# Side-chain swaps in a minibinder against an HTH arsR-type domain

The target is an HTH arsR-type domain-containing protein from Bacillota.

Target sequence: MAEEIVTKLTADFFKTLSHPVRVGILRLLKDGERCVCEMIEELDIEQSNLSQHLGVMKKQGLIDSRKDGQKVMYRVIYPSVFDVVDAVEKTLSEQIAHSQSFLKFLK

Starting minibinder sequence: AFEEFQEAFEEFADADFDDDDYDAKSEAFEDLQRAFNRYADEAAAENGGFFSDEVEELFELMTDIDYSIINGEDYSAYLEELREFFQ

The two are predicted to dock like this:
């Protein structure tokens, strides 16, 4: 019972991360809080697109916001999420290295 | 953009999904989301770069549906709220 619930919650967590824009938001927030204008500029996306992704990430409890004067600042609530993204990127690097090893052999 | 948003909504609302078919729901919802985002950006451009209260309310509804799809929850009430917007 507890294992089945955790399995479902884990899958739902990955669904929340399953979008390039949302992964990009996490990478930007790794070093601290960012305002909406900074994230628009860095991600080179429209305001509505960012608002969509911030909304669902906040509703899922991954990020939080606070007012700082006229700006709304966003932050990651649980920094351990960065370990997940890093592990995926490491796996991808290993897959790419295996493919490139074959290409080197053909040289 | 409003007509494209309305058409995308009708297509999503009329689709027949199995209750547990996240992949189908998520894929179809992306089309609706893109149409809404285009409408929202266009409306903001006509409103000095700001989302109106009405557009902000629509963002909340879209987020509620997205969240429900991700978590396997019923979104039919949110869909009816969105349908009322097009009345």
């Amino acid at each position: 019972m507890a294992e089945e619930i955790v399995t479902k919650l884990t899958a739902d967590f990955f669904k929340t991360l399953s979008h390039p824009v949302r992964v990009g938001i996490l990478r930007l927030l790794k070093d601290g809080e960012r305002c909406v204008c900074e994230m628009i500029e860095e991600l080179d996306i429209e305001q509505s697109n960012l608002s969509q992704h911030l909304g669902v990430m906040k509703k899922q409890g991954l990020i939080d916001s606070r007012k700082d004067g006229q700006k709304v600042m966003y932050r990651v609530i649980y920094p351990s999420v960065f370990d997940v993204v890093d592990a995926v990127e490491k796996t991808l690097s290993e897959q790419i290295a295996h493919s490139q090893s074959f290409l080197k052999f053909l040289k | 953009a409003f007509e494209e948003f309305q058409e995308a909504f009708e297509e999503f609302a009329d689709a027949d999904f199995d209750d547990d078919d996240y992949d189908a729901k998520s894929e179809a919802f992306e089309d609706l989301q893109r149409a809404f985002n285009r409408y929202a950006d266009e409306a903001a451009a006509e409103n000095g770069g700001f989302f109106s209260d009405e557009v902000e309310e629509l963002f909340e509804l879209m987020t509620d549906i997205d969240y429900s799809i991700i978590n396997g929850e019923d979104y039919s009430a949110y869909l009816e709220e969105l349908r009322e917007f097009f009345q």

Every structure and every effect on binding described here is a computational prediction, and none is measured.

Trial 1. Phe59→Met, in the binder's third helix, is predicted to diminish binding relative to the starting design, which remains the baseline (the best design so far). The phenylalanine rests against target Ser48 and Ser51, whereas methionine reaches only Ser48. Binder Asn37 also loses its hydrogen bond to target Gln52, and binder Thr63 trades target Lys59 for Val56. Losing the Ser51 contact may unsettle the neighbouring interactions.

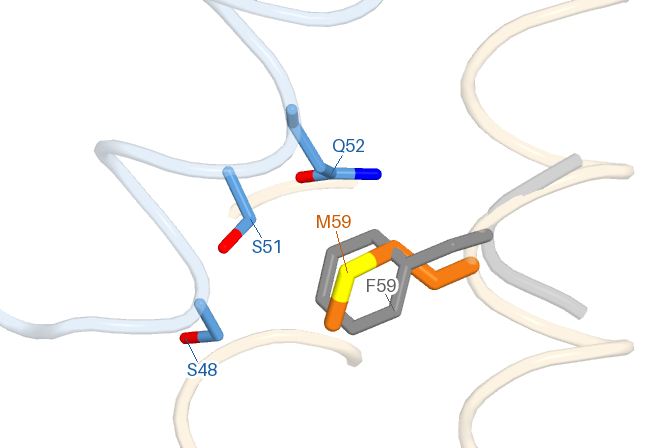
Phe59→Met with target Ser48, Ser51 and Gln52, showing the old side chain in gray, the new one in orange and target residues in blue. Dashes in these pictures mark polar contacts in a single prediction; the discussion ignores those that don't recur across predictions.

Trial 2. For Phe51→Arg, in a binder loop, the predicted effect is negative, and the swap is dropped. Arginine forms a hydrogen bond to target Ser51 but gives up the ring's packing against target Gln47 and Ser48. A backbone hydrogen bond between binder Asn37 and target Ser48 also disappears. The new polar contact seems a poor substitute for a broad nonpolar face.

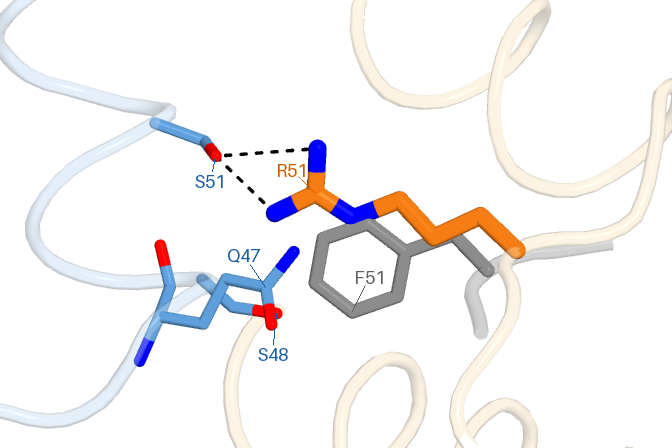
Phe51→Arg beside target Gln47, Ser48 and Ser51.

Trial 3. Gln33→Tyr, in the binder's second helix, is predicted to diminish binding, so glutamine stays. Both side chains lie against target Gln52, and the larger ring finds no new partner. The contacts do not explain the decline.

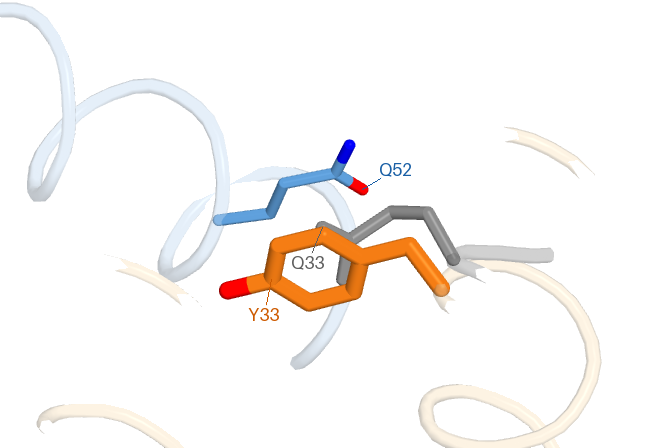
Gln33→Tyr next to target Gln52.

Trial 4. Tyr22→Asp/Asp41→Leu, both in the second helix, has a strongly negative predicted effect and is discarded. In the baseline, binder Tyr22 leans on target Lys15, while binder Asp41 hydrogen-bonds to the side chain and backbone of target Ser48. The variant cannot be placed reliably on the target. Aspartate lacks the ring's packing surface and a leucine side chain cannot accept hydrogen bonds, so either swap could be responsible.

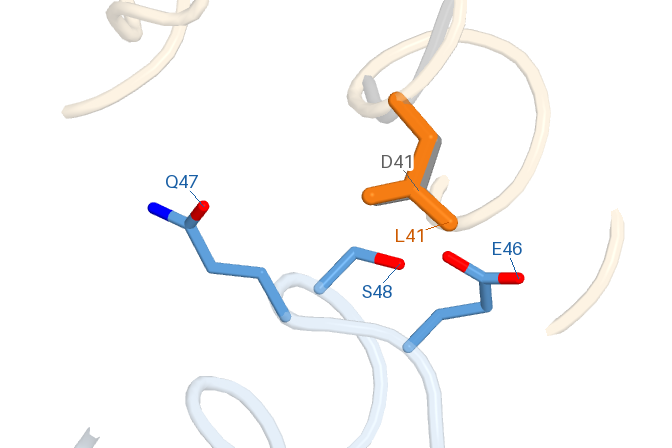
Asp41→Leu overlaid on the baseline pose, with target Glu46, Gln47 and Ser48.

Trial 5. The adjacent third-helix swaps Thr63→Tyr/Asp64→Trp are predicted to diminish binding greatly, and neither is kept. Binder Thr63 ordinarily fits against target Gly55 and Lys59, and binder Asp64 forms a salt bridge with that lysine. No dependable complex emerges for the variant. Large rings may crowd a place where the helices approach closely, but their bulk cannot be separated from the loss of charge.

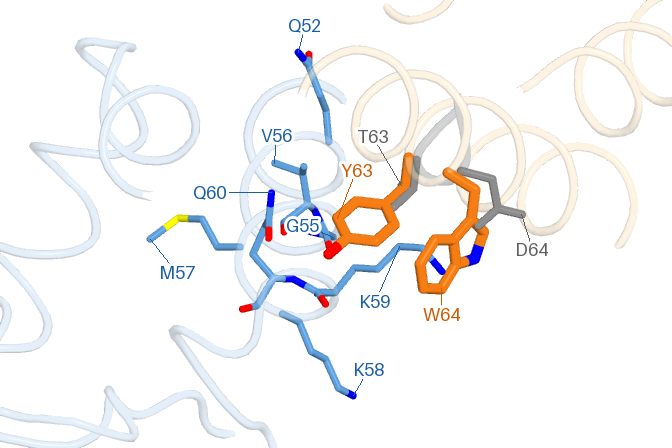
Thr63→Tyr/Asp64→Trp overlaid on the baseline pose, with target residues including Gly55, Val56 and Lys59.

Trial 6. With Phe51→Asn/Asp64→Ile, the predicted effect is strongly negative, and the baseline stands. The pair removes both the loop ring that covers target Gln47 and Ser48 and the third-helix carboxylate that pairs with target Lys59. Weakening two separate sites at once is a plausible cause, although the variant's position is too uncertain to assign new contacts.

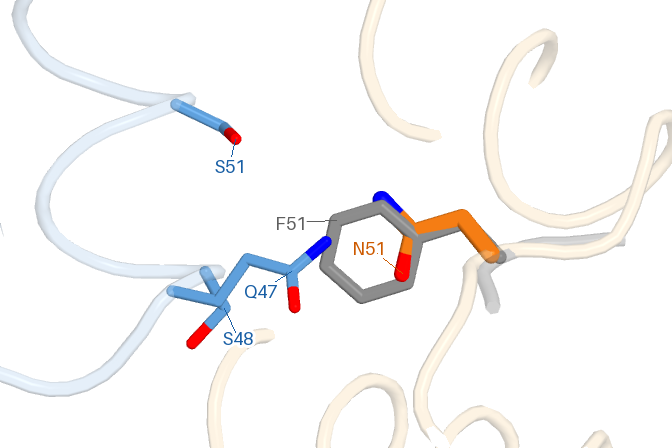
Phe51→Asn overlaid on the baseline pose, with target Gln47, Ser48 and Ser51.

Trial 7. Tyr22→Leu/Ile70→Phe is predicted to diminish binding sharply and is set aside. The original residues converge on target Lys15 from the binder's second and third helices, with Ile70 also touching target Asp12. Both replacements are hydrophobic, yet no reliable binding arrangement results. This suggests that shape matters around the lysine, without showing which swap is less well tolerated.

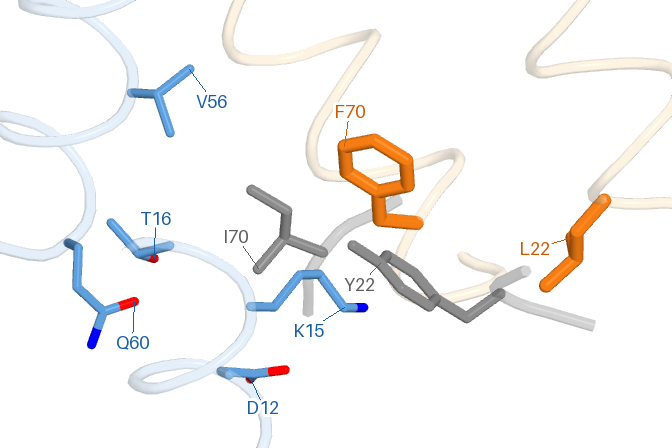
Tyr22→Leu/Ile70→Phe with target Asp12, Lys15, Thr16, Val56 and Gln60.

Trial 8. The predicted effect of Asp41→Gln/Thr63→Asn is strongly negative, leaving the baseline unchanged. Glutamine removes a like charge near target Glu46, but it also lengthens the side chain that hydrogen-bonds to target Ser48. Asparagine puts a polar amide where threonine meets target Gly55 and Lys59. Either change might outweigh any relief of repulsion, though the modelled complex is too doubtful to tell.

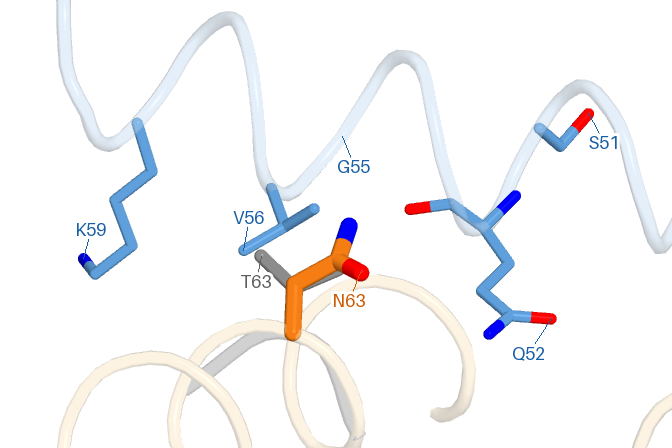
Thr63→Asn overlaid on the baseline pose, with target residues including Gly55, Val56 and Lys59.

Trial 9. Phe51→Asp is predicted to diminish binding, and the loop keeps its phenylalanine. Aspartate makes no lasting contact in place of the packing on target Gln47 and Ser48, and binder Asp41 loses its hydrogen bond to the Ser48 backbone. As with arginine, removing the ring costs a nearby hydrogen bond, which suggests that it helps seat the second helix.

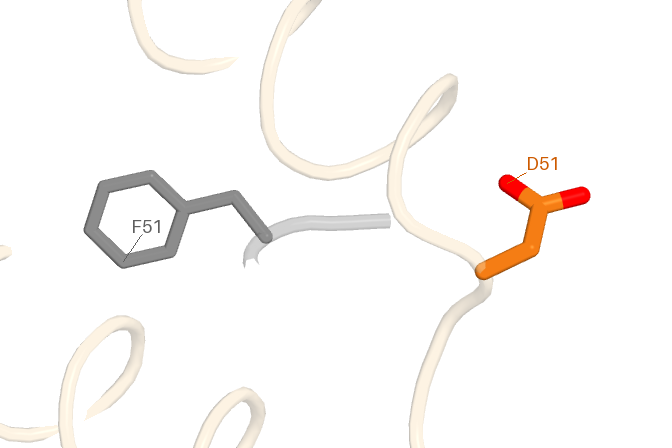
Phe51→Asp, with the earlier binder overlaid on the new pose.

Trial 10. Tyr22→Arg/Asp64→Leu has a large negative predicted effect and is not carried forward. The variant has no trustworthy placement. Arginine brings positive charge to the binder position facing target Lys15, while leucine cannot preserve the salt bridge to target Lys59. Both changes could make the binder a poorer match for these basic residues.

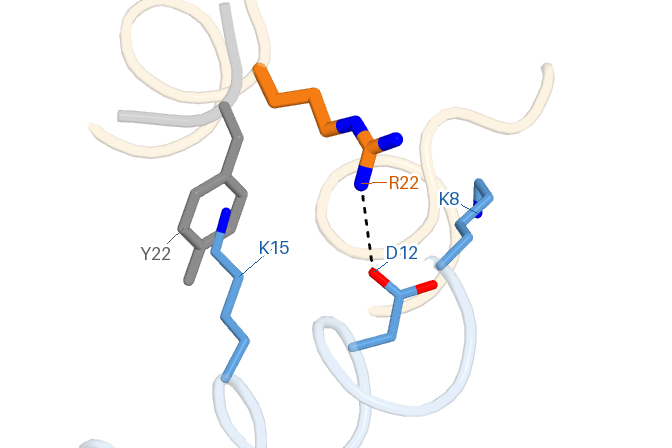
Tyr22→Arg with target Lys8, Asp12 and Lys15.

Trial 11. Ala45→Arg/Asp66→Glu is predicted to boost binding, and the pair enters the baseline. Binder position 45, in the second helix, has no persistent target contact before or after. In the third helix, Glu66 keeps the aspartate's packing against target Val56 and adds a salt bridge to target Arg22, while binder Thr63 also gains contact with Val56. Glutamate's extra methylene plausibly supplies the reach, although this trial alone cannot divide the credit.

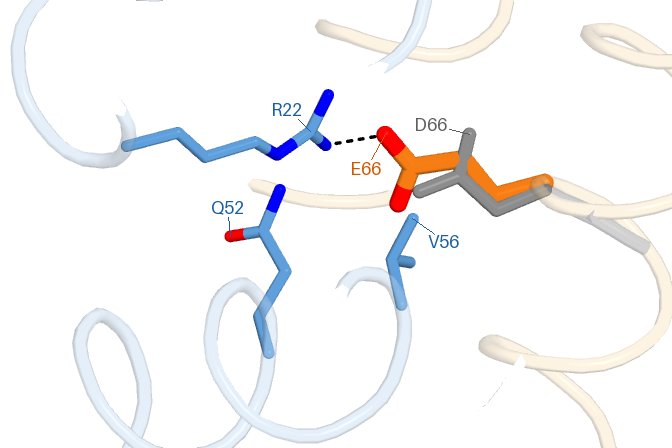
Asp66→Glu with target Arg22, Gln52 and Val56.

Trial 12. For Gln33→Asn/Phe51→Tyr, the predicted effect is strongly negative, and both swaps are dropped. Binder Asn33 stays against target Gln52 and adds a hydrogen bond to it, but Tyr51 in the loop only grazes target Gln47 and Ser48. Binder Asn37 and Asp41 lose their hydrogen bonds to target Gln52 and the Ser48 backbone, respectively, and binder Thr63 leaves target Lys59. Asn33 may compete with Asn37, or the added hydroxyl may displace the ring.

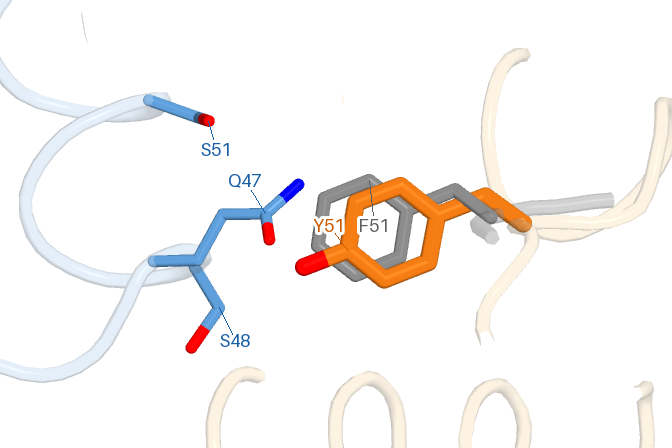
Phe51→Tyr beside target Gln47, Ser48 and Ser51.

Trial 13. Phe29→Leu/Thr63→Val has a positive predicted effect and becomes part of the baseline. Neither residue at binder position 29, in the second helix, steadily touches the target. Valine contacts target Gly55, Val56 and Lys59 just as threonine does, with a methyl in place of the hydroxyl. Target Gln52 now hydrogen-bonds to binder Glu66 instead of Asn37 and loses contact with binder Gln33. A less polar side chain of similar size may suit this close approach, but an indirect contribution from Leu29 is also possible.

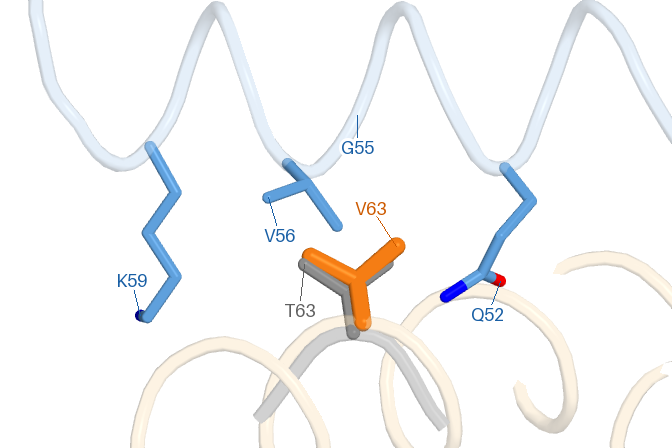
Thr63→Val with target Gln52, Gly55, Val56 and Lys59.

Trial 14. Glu66→Asp, which restores the starting residue, is predicted to diminish binding, so glutamate is retained. Aspartate still touches target Val56 but loses both the salt bridge to target Arg22 and the hydrogen bond to target Gln52. Because the charge is the same and nothing else is swapped, the result points to side-chain length and supports a role for Glu66 in trial 11.

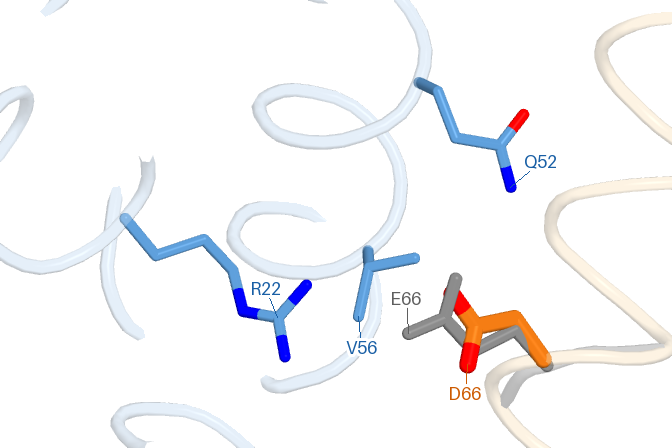
Glu66→Asp with target Arg22, Gln52 and Val56.

Trial 15. Asp64→Asn is predicted to leave binding about the same, and the baseline keeps aspartate. The salt bridge to target Lys59 becomes a hydrogen bond to the same lysine. A small polar partner therefore seems sufficient, and loss of charge alone is unlikely to explain the earlier pairs that put tryptophan, isoleucine or leucine here.

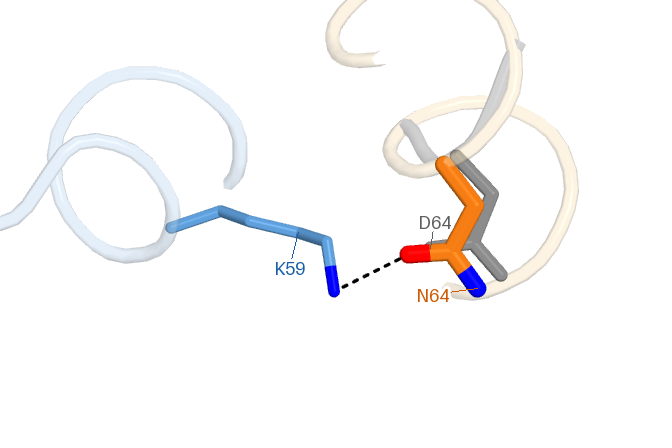
Asp64→Asn next to target Lys59.

Trial 16. Phe59→Ile is predicted to boost binding and joins the baseline. Isoleucine keeps the contact with target Ser51 and releases Ser48, the reverse of methionine in trial 1. Binder Asn37 gains hydrogen bonds to target Ser48 and Gln52, and binder Phe36 settles against Gln52. In exchange, binder Val63 leaves target Lys59 and binder Glu66 loses its bond to Gln52. The compact, branched side chain may preserve the useful packing while letting the second helix engage more fully.

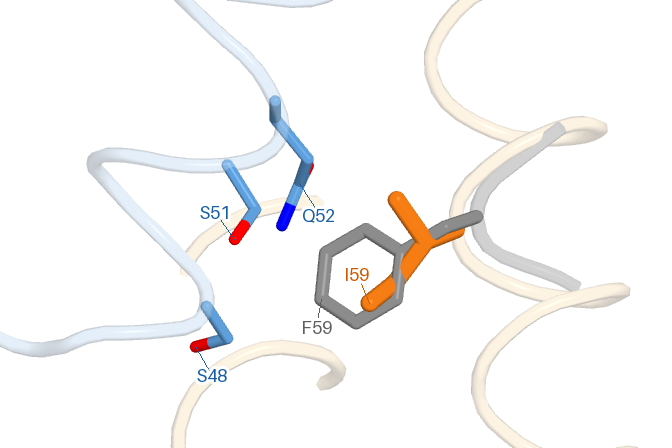
Phe59→Ile with target Ser48, Ser51 and Gln52.

Trial 17. The predicted effect of Ile59→Asn/Val63→Arg is strongly negative, and neither swap is adopted. In the baseline, binder Ile59 meets target Ser51 and binder Val63 nestles against target Gln52, Gly55 and Val56. The variant finds no convincing fit. A polar amide and a long, charged side chain probably disrupt this close packing, though their separate effects are unknown.

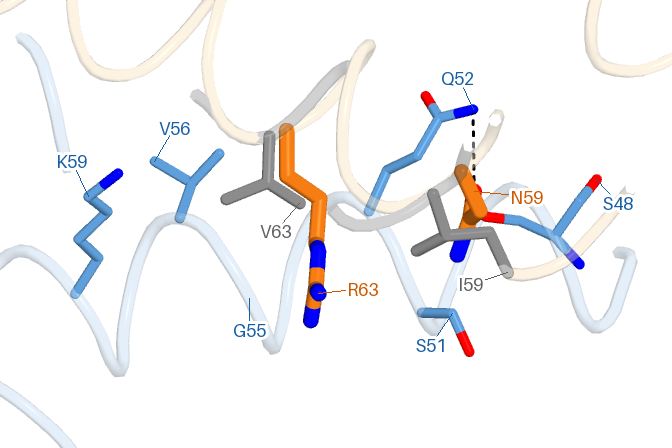
Ile59→Asn/Val63→Arg with target residues including Ser51, Gln52, Gly55 and Val56.

Trial 18. Ala40→Gly/Asp41→Leu, in the second helix, is predicted to diminish binding and is discarded. Binder Ala40 only brushes target Ser48, whereas binder Asp41 hydrogen-bonds to that serine's side chain and backbone and lies against target Glu46. Neither replacement holds a stable contact. The hydrogen bonds appear worth the nearby like charge, although glycine may also weaken the helix.

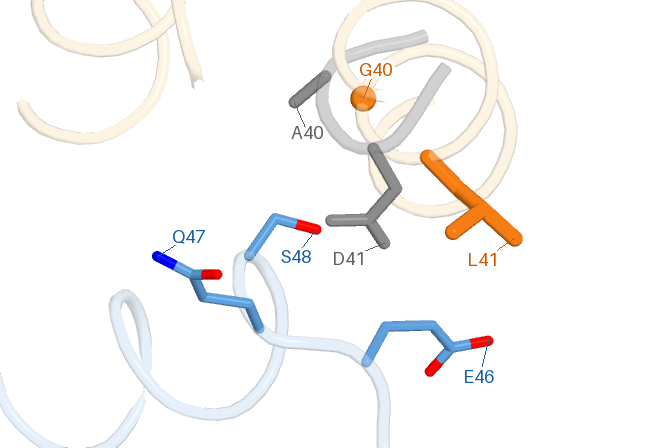
Ala40→Gly/Asp41→Leu with target Glu46, Gln47 and Ser48.

Trial 19. With Tyr22→Glu/Ala40→Leu, the predicted effect is strongly negative, and the baseline holds. The variant's placement is unreliable, so its contacts are unknown. Glutamate could in principle pair with target Lys15, but it sacrifices the ring that rests there. Leucine, meanwhile, may be too large for the space alanine occupies beside target Ser48.

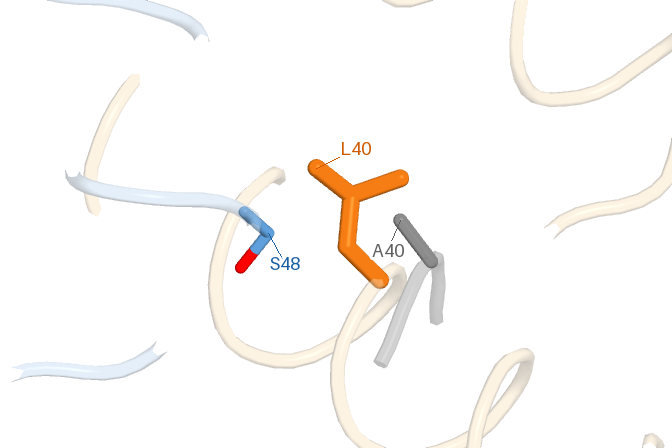
Ala40→Leu next to target Ser48.

The best design overall is the baseline reached in trial 16, carrying Phe29→Leu/Ala45→Arg/Phe59→Ile/Thr63→Val/Asp66→Glu. Together these swaps are predicted to boost binding greatly over the starting design, and the interface is modelled with confidence.

Final minibinder sequence: AFEEFQEAFEEFADADFDDDDYDAKSEALEDLQRAFNRYADEAARENGGFFSDEVEELIELMVDIEYSIINGEDYSAYLEELREFFQ

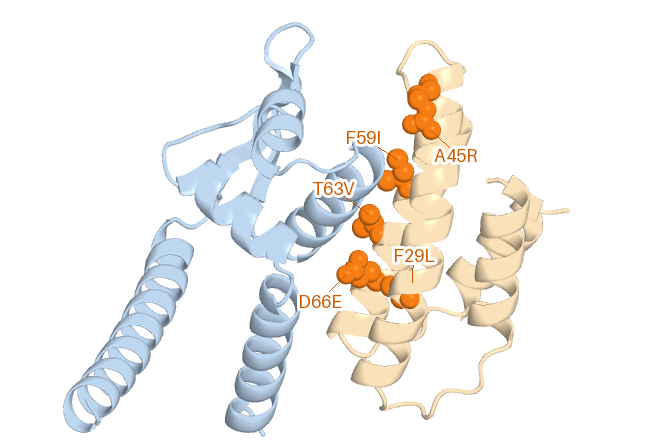
The whole final complex, with the target in pale blue, the binder in pale orange and side chains that differ from the start as orange spheres.

Against this target, the predictions favor a third helix with compact, branched nonpolar side chains at the close contacts: isoleucine at binder position 59 against target Ser51 and, less certainly because it is never tested alone, valine at 63 against target Gln52, Gly55 and Val56. They favor glutamate at binder position 66, long enough to reach target Arg22, and accept either aspartate or asparagine at 64 opposite target Lys59. Farther along, binder Tyr67 lies against target Lys59 and Gln60, and binder Asn71 hydrogen-bonds to target Lys8 and Gln60, though neither position is varied.

Around target Ser48, the predictions favor keeping phenylalanine at binder loop position 51 and the hydrogen bonds from binder Asn37 and Asp41, with binder Phe36 and Asn37 also engaging target Gln52. Binder Tyr22 and Ile70 appear worth keeping against target Lys15, although the evidence for them, as for Asp41, comes only from paired swaps. The single swaps to avoid are methionine at binder position 59, arginine or aspartate at 51, tyrosine at 33 and aspartate at 66. More tentatively, the predictions disfavor bulky or more polar residues at 63, hydrophobic ones at 41 and 64, and replacement of the alanine at 40.